Researcher: The target is a DNA-binding MarR family transcriptional regulator from Oxalobacteraceae: MGPYFSGIVAMTKFIPPTLEQHLCFSLYSTSLKMTQLYKPLLAPLNLTYPQYLVMVVLWQEQGLGVKDVAQRLQQDSGSITPLIKRLEAQGLISRSRDSRDERNVLLELTAAGEAMRRAGVKVSEAIADGCAIRPAEFERMMADLSKLNKKLT

The starting nanobody is: QVQLVESGGGMVQPGGSLRLSCAASGFTISDYAISWVRRAPGKGPEWVSVIFGGGGTTSYADSVEGRFTISRDNAKNTLYLQMNSLKPEDTALYYCARTFNLRTGSAAYWGQGTQVTVSS

In silico complex, binder last:
Amino acid sequence: MGPYFSGIVAMTKFIPPTLEQHLCFSLYSTSLKMTQLYKPLLAPLNLTYPQYLVMVVLWQEQGLGVKDVAQRLQQDSGSITPLIKRLEAQGLISRSRDSRDERNVLLELTAAGEAMRRAGVKVSEAIADGCAIRPAEFERMMADLSKLNKKLT
Amino acid sequence: QVQLVESGGGMVQPGGSLRLSCAASGFTISDYAISWVRRAPGKGPEWVSVIFGGGGTTSYADSVEGRFTISRDNAKNTLYLQMNSLKPEDTALYYCARTFNLRTGSAAYWGQGTQVTVSS
């Protein structure tokens, strides 16, 4: 292991990890691939992936404002407001004043937004089928991602 | 200005067919979710069908699925409702609507409606 090994070790300790060794890049690239899987499934609905996520939140909960949707999606209101405006313009949601506090603007589904729920479930099912993730594998992955997400305050 | 004009209604016997049209102006119909809504005598508005923007996925109320077909012609900026196997219960004033709210029974835009009457 003579001087060649020592010199090689000294040189290698300043070499950054390969791209494949970067956890952050692994998450980033996987997220992009998953977003690409959604594109052909969402085009028939005229939705982008972020718009679809807003609809998913509204299908699950009534009486939400923009800040509530932003909180559920772990984003700021500034990022969500353009998505809400587009969905409203498309006729999928509407805004109303909170009857208990007129300063609050609430989001509600239109008939079209509610009718899209079934198609939205089919998108989720098609993604699950396309990813070929076994249920036990899915549960482990979700647990690991949740733990990591909580560490990233 | 946004305008929706329905046409194609009339009288027909049970089991018959009609095709309704909705001419849109002031907006591009393929950018929006557009619904057919009907109001039977003495009743509130009932959502019938929708065609979504983009690829044009469709959805129907249970009462009309399999009998009615919603479609659009983007070049003519026109929405259609093909109604087959009509029943007396389908008698109503039919509207095309943008942003129809199930809770309030209101829409941001809709036309004057076209009457469909199904009777012996």

Modeller: Every structure and binding outcome here comes from prediction, not measurement.

Researcher: Numbering each chain sequentially, true or false: S59->R in the nanobody's CDR2 strengthens predicted binding.

Modeller: False; predicted binding gets far weaker. S59 only grazes the target's A115, and with arginine the nanobody has no reliable placement. A long, charged side chain may not fit against that helix. The starting design remains our reference, the best so far.

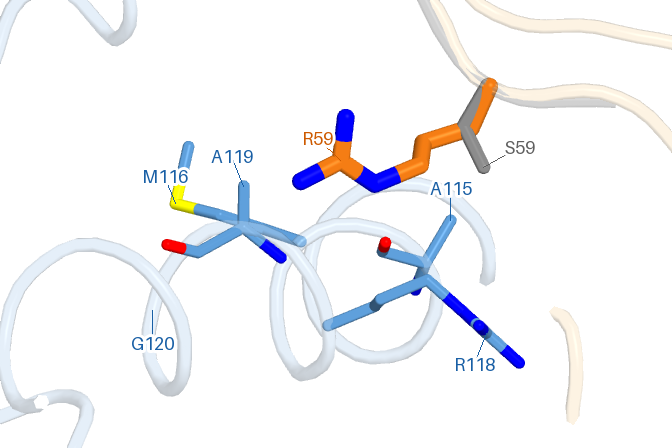
S59->R laid onto the earlier pose, with the old side chain gray, the new one orange, and target residues including A115, R118 and A119 blue. Here and below, any dashes link polar atoms that lie close in one sampled model; some don't hold up in repeat predictions, and the text doesn't count them.

Researcher: What is the expected affinity change for N101->T/L102->Y in CDR3?

Modeller: An increase, making this the reference. N101 hydrogen-bonds to the target's E108, whereas T101 rests against both E108 and T110, plausibly helped by its methyl group. Y102 makes less contact with the target's A111 than leucine does, and the binder's F52 loses its packing against target A115. This design alone cannot say which mutation helps.

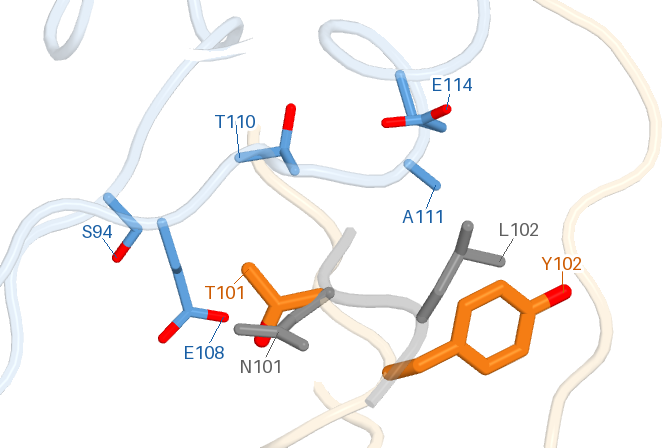
N101->T/L102->Y with the target's E108, T110 and A111.

Researcher: Quick check on the prediction for Y32->R/R103->E: gain, loss, or wash?

Modeller: A large loss. In the reference, Y32 in CDR1 lies against the target's A89 and Q90, and R103 in CDR3 forms a salt bridge with its E108. The variant has no dependable pose. Glutamate would probably repel E108, but losing the aromatic ring could matter too.

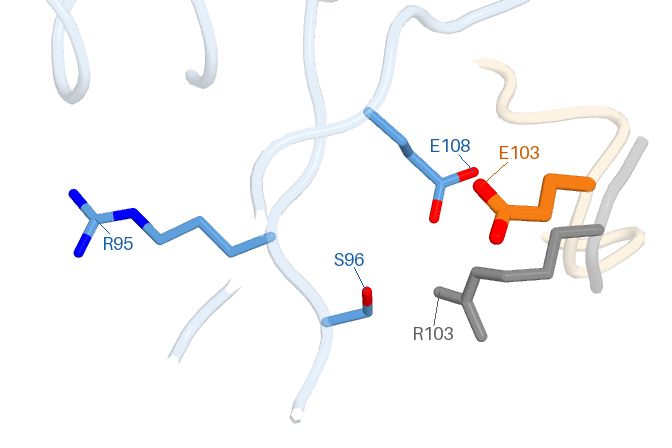
R103->E overlaid on the earlier pose, beside the target's R95, S96 and E108.

Researcher: Explain how T57->V in CDR2 changes modelled binding.

Modeller: It leaves it about as is, so the reference stands. Valine keeps threonine's packing against the target's P44 and L45 but drops the hydrogen bonds to P44's backbone. The binder's G55 picks up a backbone bond to that proline, which may compensate.

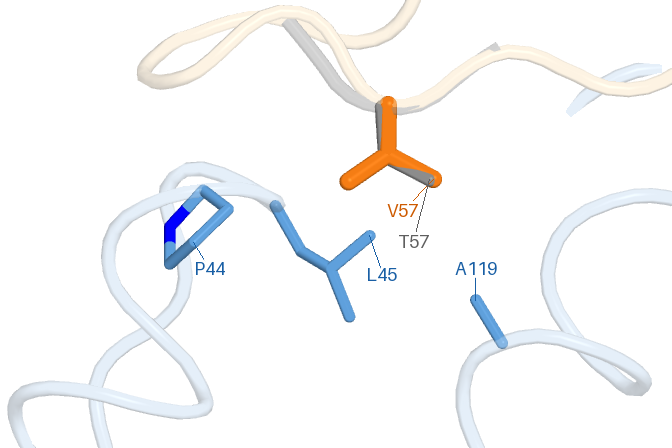
T57->V with the target's P44, L45 and A119.

Researcher: True or false: F52->I in CDR2 improves predicted binding.

Modeller: False; it comes out much weaker. F52 sits among the target's L45, L92, A112 and M116, a hydrophobic patch formed by helices and a loop. Isoleucine gives no trustworthy pose. It is also nonpolar, but its smaller, branched shape presumably cannot span the patch as the ring does.

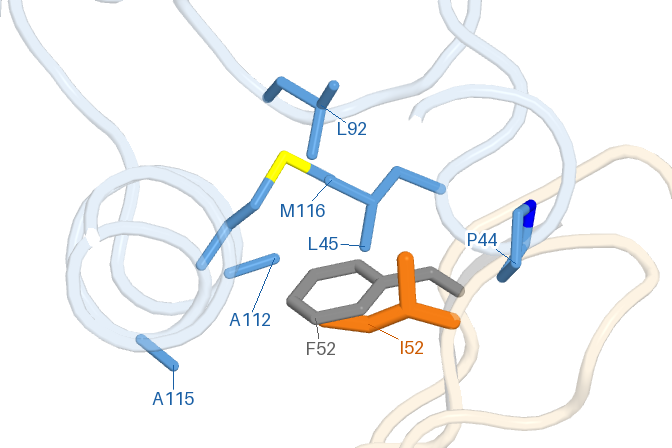
F52->I among the target's L45, L92, A112 and M116.

Researcher: What affinity change is expected for V50->F, also in CDR2?

Modeller: A large decrease. V50 lightly touches the target's A112 and A115, and with phenylalanine no convincing complex emerges. The gap beside that helix may be too narrow for a ring.

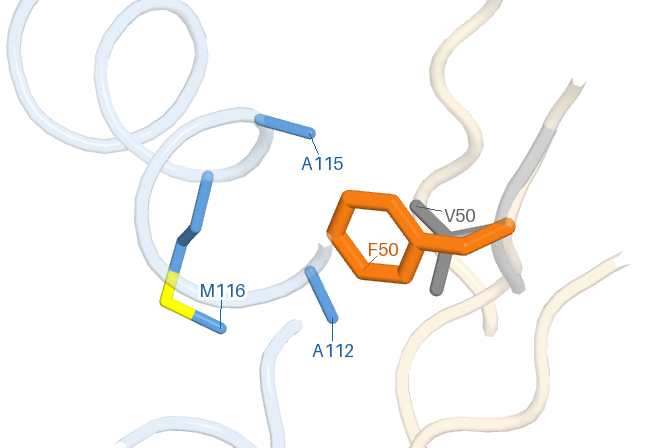
V50->F placed on the earlier pose, near the target's A112, A115 and M116.

Researcher: Is F52->W/G53->V a predicted gain, loss, or wash?

Modeller: A heavy loss. The reference has F52 in the hydrophobic patch and G53 skimming the target from A43 to N46, while the variant cannot be placed with confidence. Both mutations add bulk, so crowding is plausible, though their effects are not separated here.

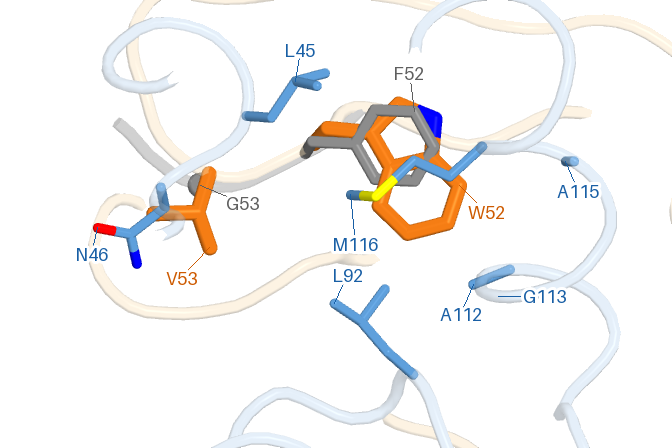
F52->W/G53->V laid onto the earlier pose, with the target's L45, N46, L92 and M116.

Researcher: Briefly, how does T99->G in CDR3 change computed binding?

Modeller: It boosts it, and this becomes the reference. T99 brushes the target's E88, G91, I93 and T110; glycine brushes only G91 and T110. The binder's F52 also stops packing against target A112. These contacts don't explain the gain, though dropping the side chain might let the loop settle more comfortably.

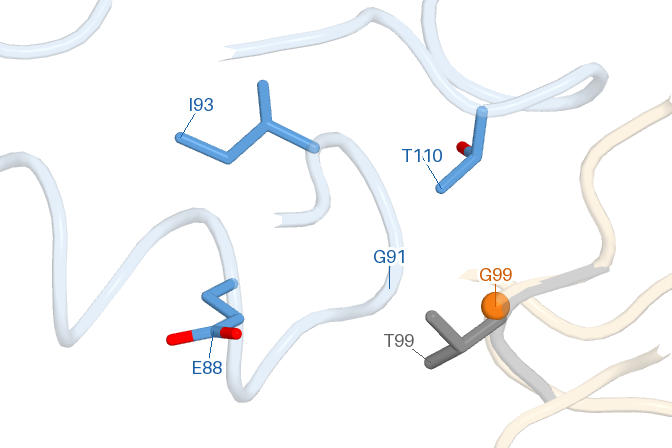
T99->G with the target's E88, G91, I93 and T110.

Researcher: True or false: R98->M in CDR3 strengthens modelled binding.

Modeller: True, it improves, and M98 joins the reference. Arginine hydrogen-bonds to the backbone of the target's A89, while methionine makes only glancing contact with A89, Q90 and G91. The binder's F52 regains its packing against target A112. Perhaps that hydrogen bond does not repay the cost of partly burying a charge.

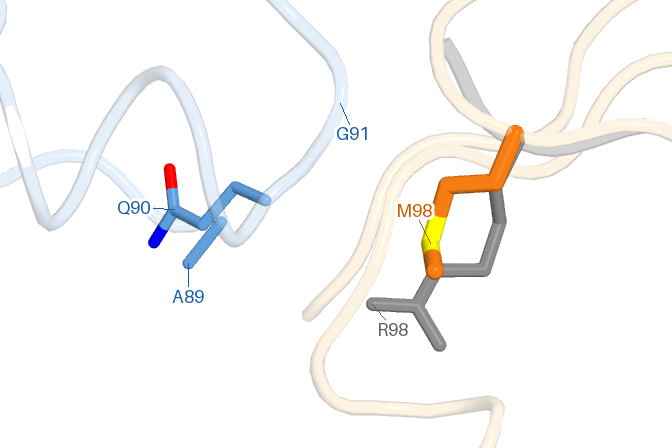
R98->M with the target's A89, Q90 and G91.

Researcher: What is the expected affinity change for G54->Y in CDR2?

Modeller: A decrease. Tyrosine packs against the target's A43 and N46, which glycine hardly reaches, so added contact is no guarantee of improvement. This glycine-rich turn may need a backbone shape that tyrosine adopts less easily.

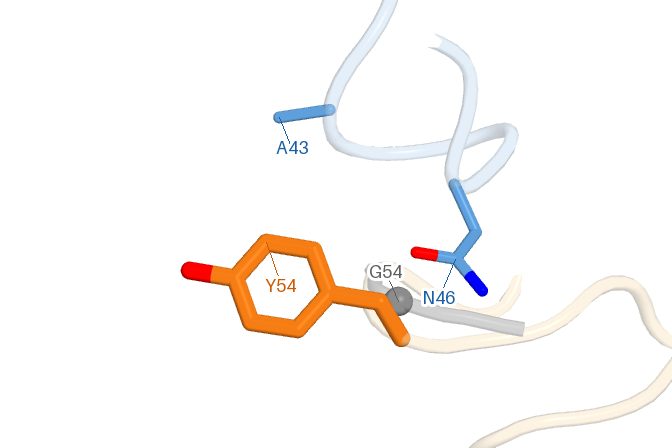
G54->Y with the target's A43 and N46.

Researcher: Quick check on F52->W alone: predicted gain, loss, or wash?

Modeller: Loss. Tryptophan hydrogen-bonds to the backbone of the target's A112 and lies against A115 and M116, but gives up phenylalanine's packing with L45, L92 and A112. The binder's A33 also loses its packing with target L92, and its T57 loses packing and a backbone bond with target P44. The larger ring seems to disturb its neighbours' fit.

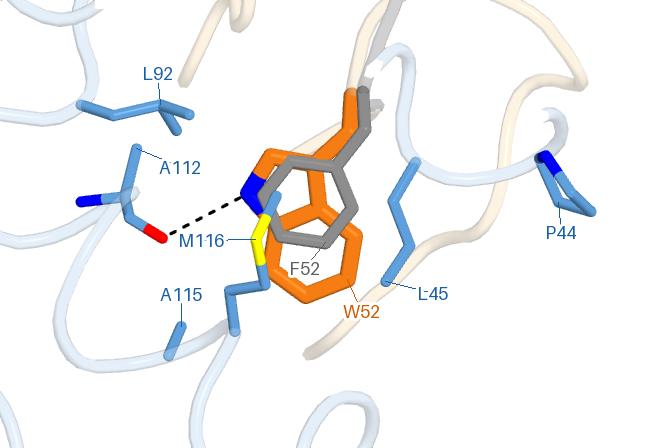
F52->W with the target's L45, L92, A112, A115 and M116.

Researcher: Explain briefly what G99->H does to predicted binding.

Modeller: It erodes it. Where glycine makes faint contact, histidine presses against the target's G91 and hydrogen-bonds to the backbone of E88. The binder's S59 gains contacts with target A115, but its D31 loses a hydrogen bond to target N46, and its A33 loses packing with target L92. Since glycine beats both threonine and histidine, a side chain here may hinder how the nanobody seats.

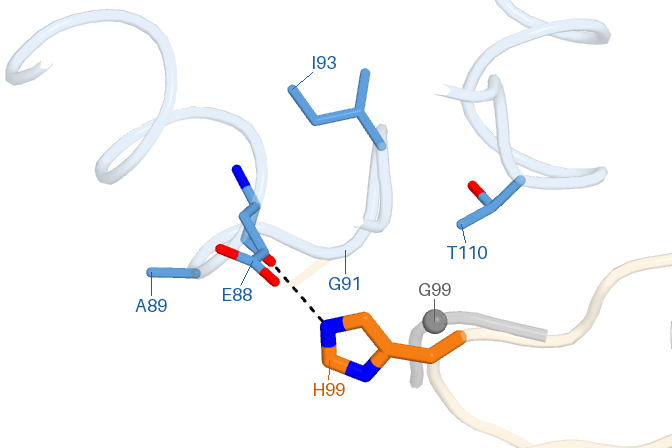
G99->H with the target's E88, G91 and T110.

Researcher: True or false: restoring asparagine with T101->N strengthens computed binding.

Modeller: False; it gets weaker. Asparagine trades threonine's packing against the target's E108 and T110 for hydrogen bonds to S94 and E108, and the binder's Y102 gains packing with target A111. This isolates position 101 and favors threonine in the current reference, possibly because those polar groups bond just as well to water.

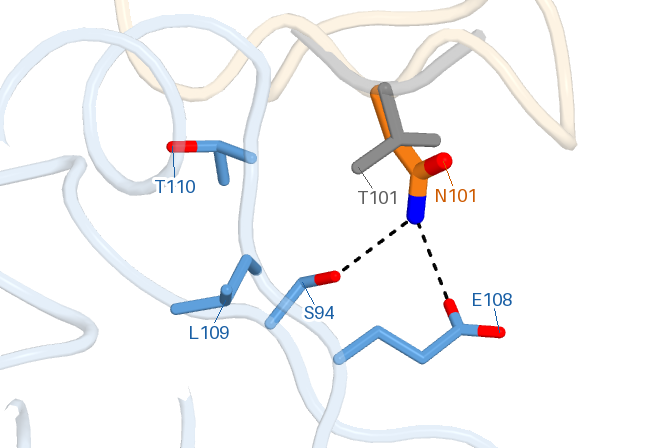
T101->N with the target's S94, E108 and T110.

Researcher: What affinity change is expected from T57->V on the current reference?

Modeller: None to speak of, so threonine stays. Valine again keeps the packing with the target's P44 and L45 without the hydrogen bonds. This time the binder's G55 switches its backbone bond from target A43 to P44. Shape appears to matter more than the hydroxyl at position 57.

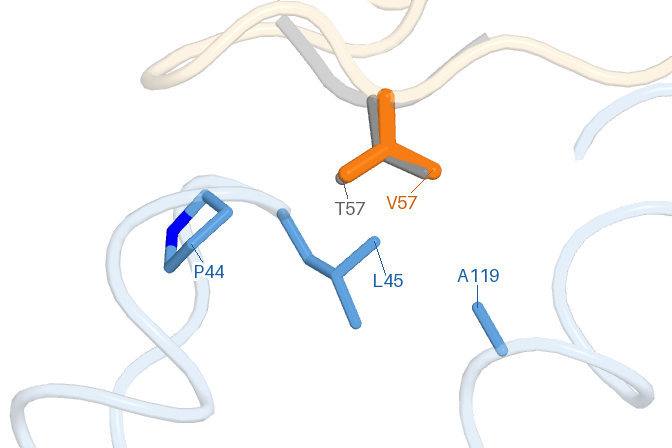
T57->V beside the target's P44, L45 and A119.

Researcher: And D31->N/S35->D in CDR1: modelled gain, loss, or wash?

Modeller: A wash, and neither is kept. N31 preserves the backbone hydrogen bond to the target's N46, which needs no particular side chain, and D35, like serine, scarcely meets target A112. A salt bridge appears between binder E65 and target R118, while binder A33 loses packing with target L92; these may offset each other.

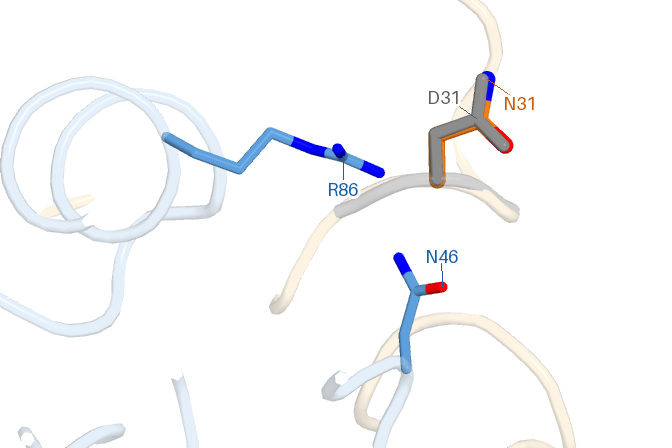
D31->N with the target's N46 and R86.

Researcher: How does F100->V in CDR3 change predicted binding?

Modeller: It erodes it severely. Valine retains the backbone hydrogen bond with the target's A111 but loses the ring's packing against it, and binder A33 no longer packs with target L92. Valine is probably too short to cover that part of the helix.

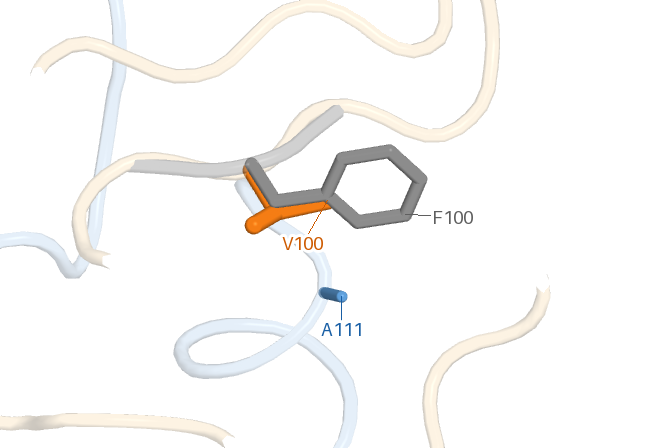
F100->V with the target's A111.

Researcher: Which design is best overall?

Modeller: The one carrying R98->M/T99->G/N101->T/L102->Y, all in CDR3. It is predicted to bind far better than the start, with a confidently modelled interface: QVQLVESGGGMVQPGGSLRLSCAASGFTISDYAISWVRRAPGKGPEWVSVIFGGGGTTSYADSVEGRFTISRDNAKNTLYLQMNSLKPEDTALYYCAMGFTYRTGSAAYWGQGTQVTVSS

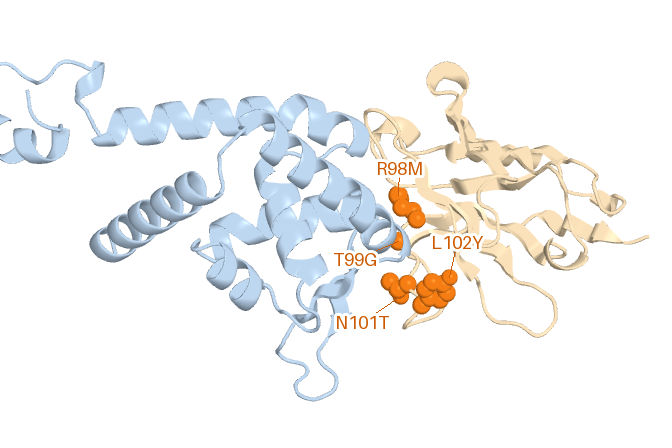
The whole final complex, with the target pale blue, the binder pale orange, and side chains that differ from the start as orange spheres.

Researcher: What does this target want from a binder?

Modeller: The predictions favor phenylalanine at binder position 52, against the target's L45, L92, A112 and M116, and at position 100, against its A111. In CDR3 they prefer methionine to arginine at 98, glycine at 99, and threonine to asparagine at 101. The contribution of Y102 is never isolated.

Around that core, the favored design keeps R103 paired with target E108, Y32 against target A89 and Q90, and framework W47 against target A111 and A115. Backbone hydrogen bonds tie binder positions 55 to 57 to the target's A43 and P44, and 31 and 33 to its N46 and Q90. Either threonine or valine serves at 57.

The predictions disfavor isoleucine or tryptophan at 52, valine at 100, the Y32->R/R103->E pair, and the bulkier residues tried at 50, 54, 59 and 99. They reward a close fit more consistently than extra hydrogen bonds.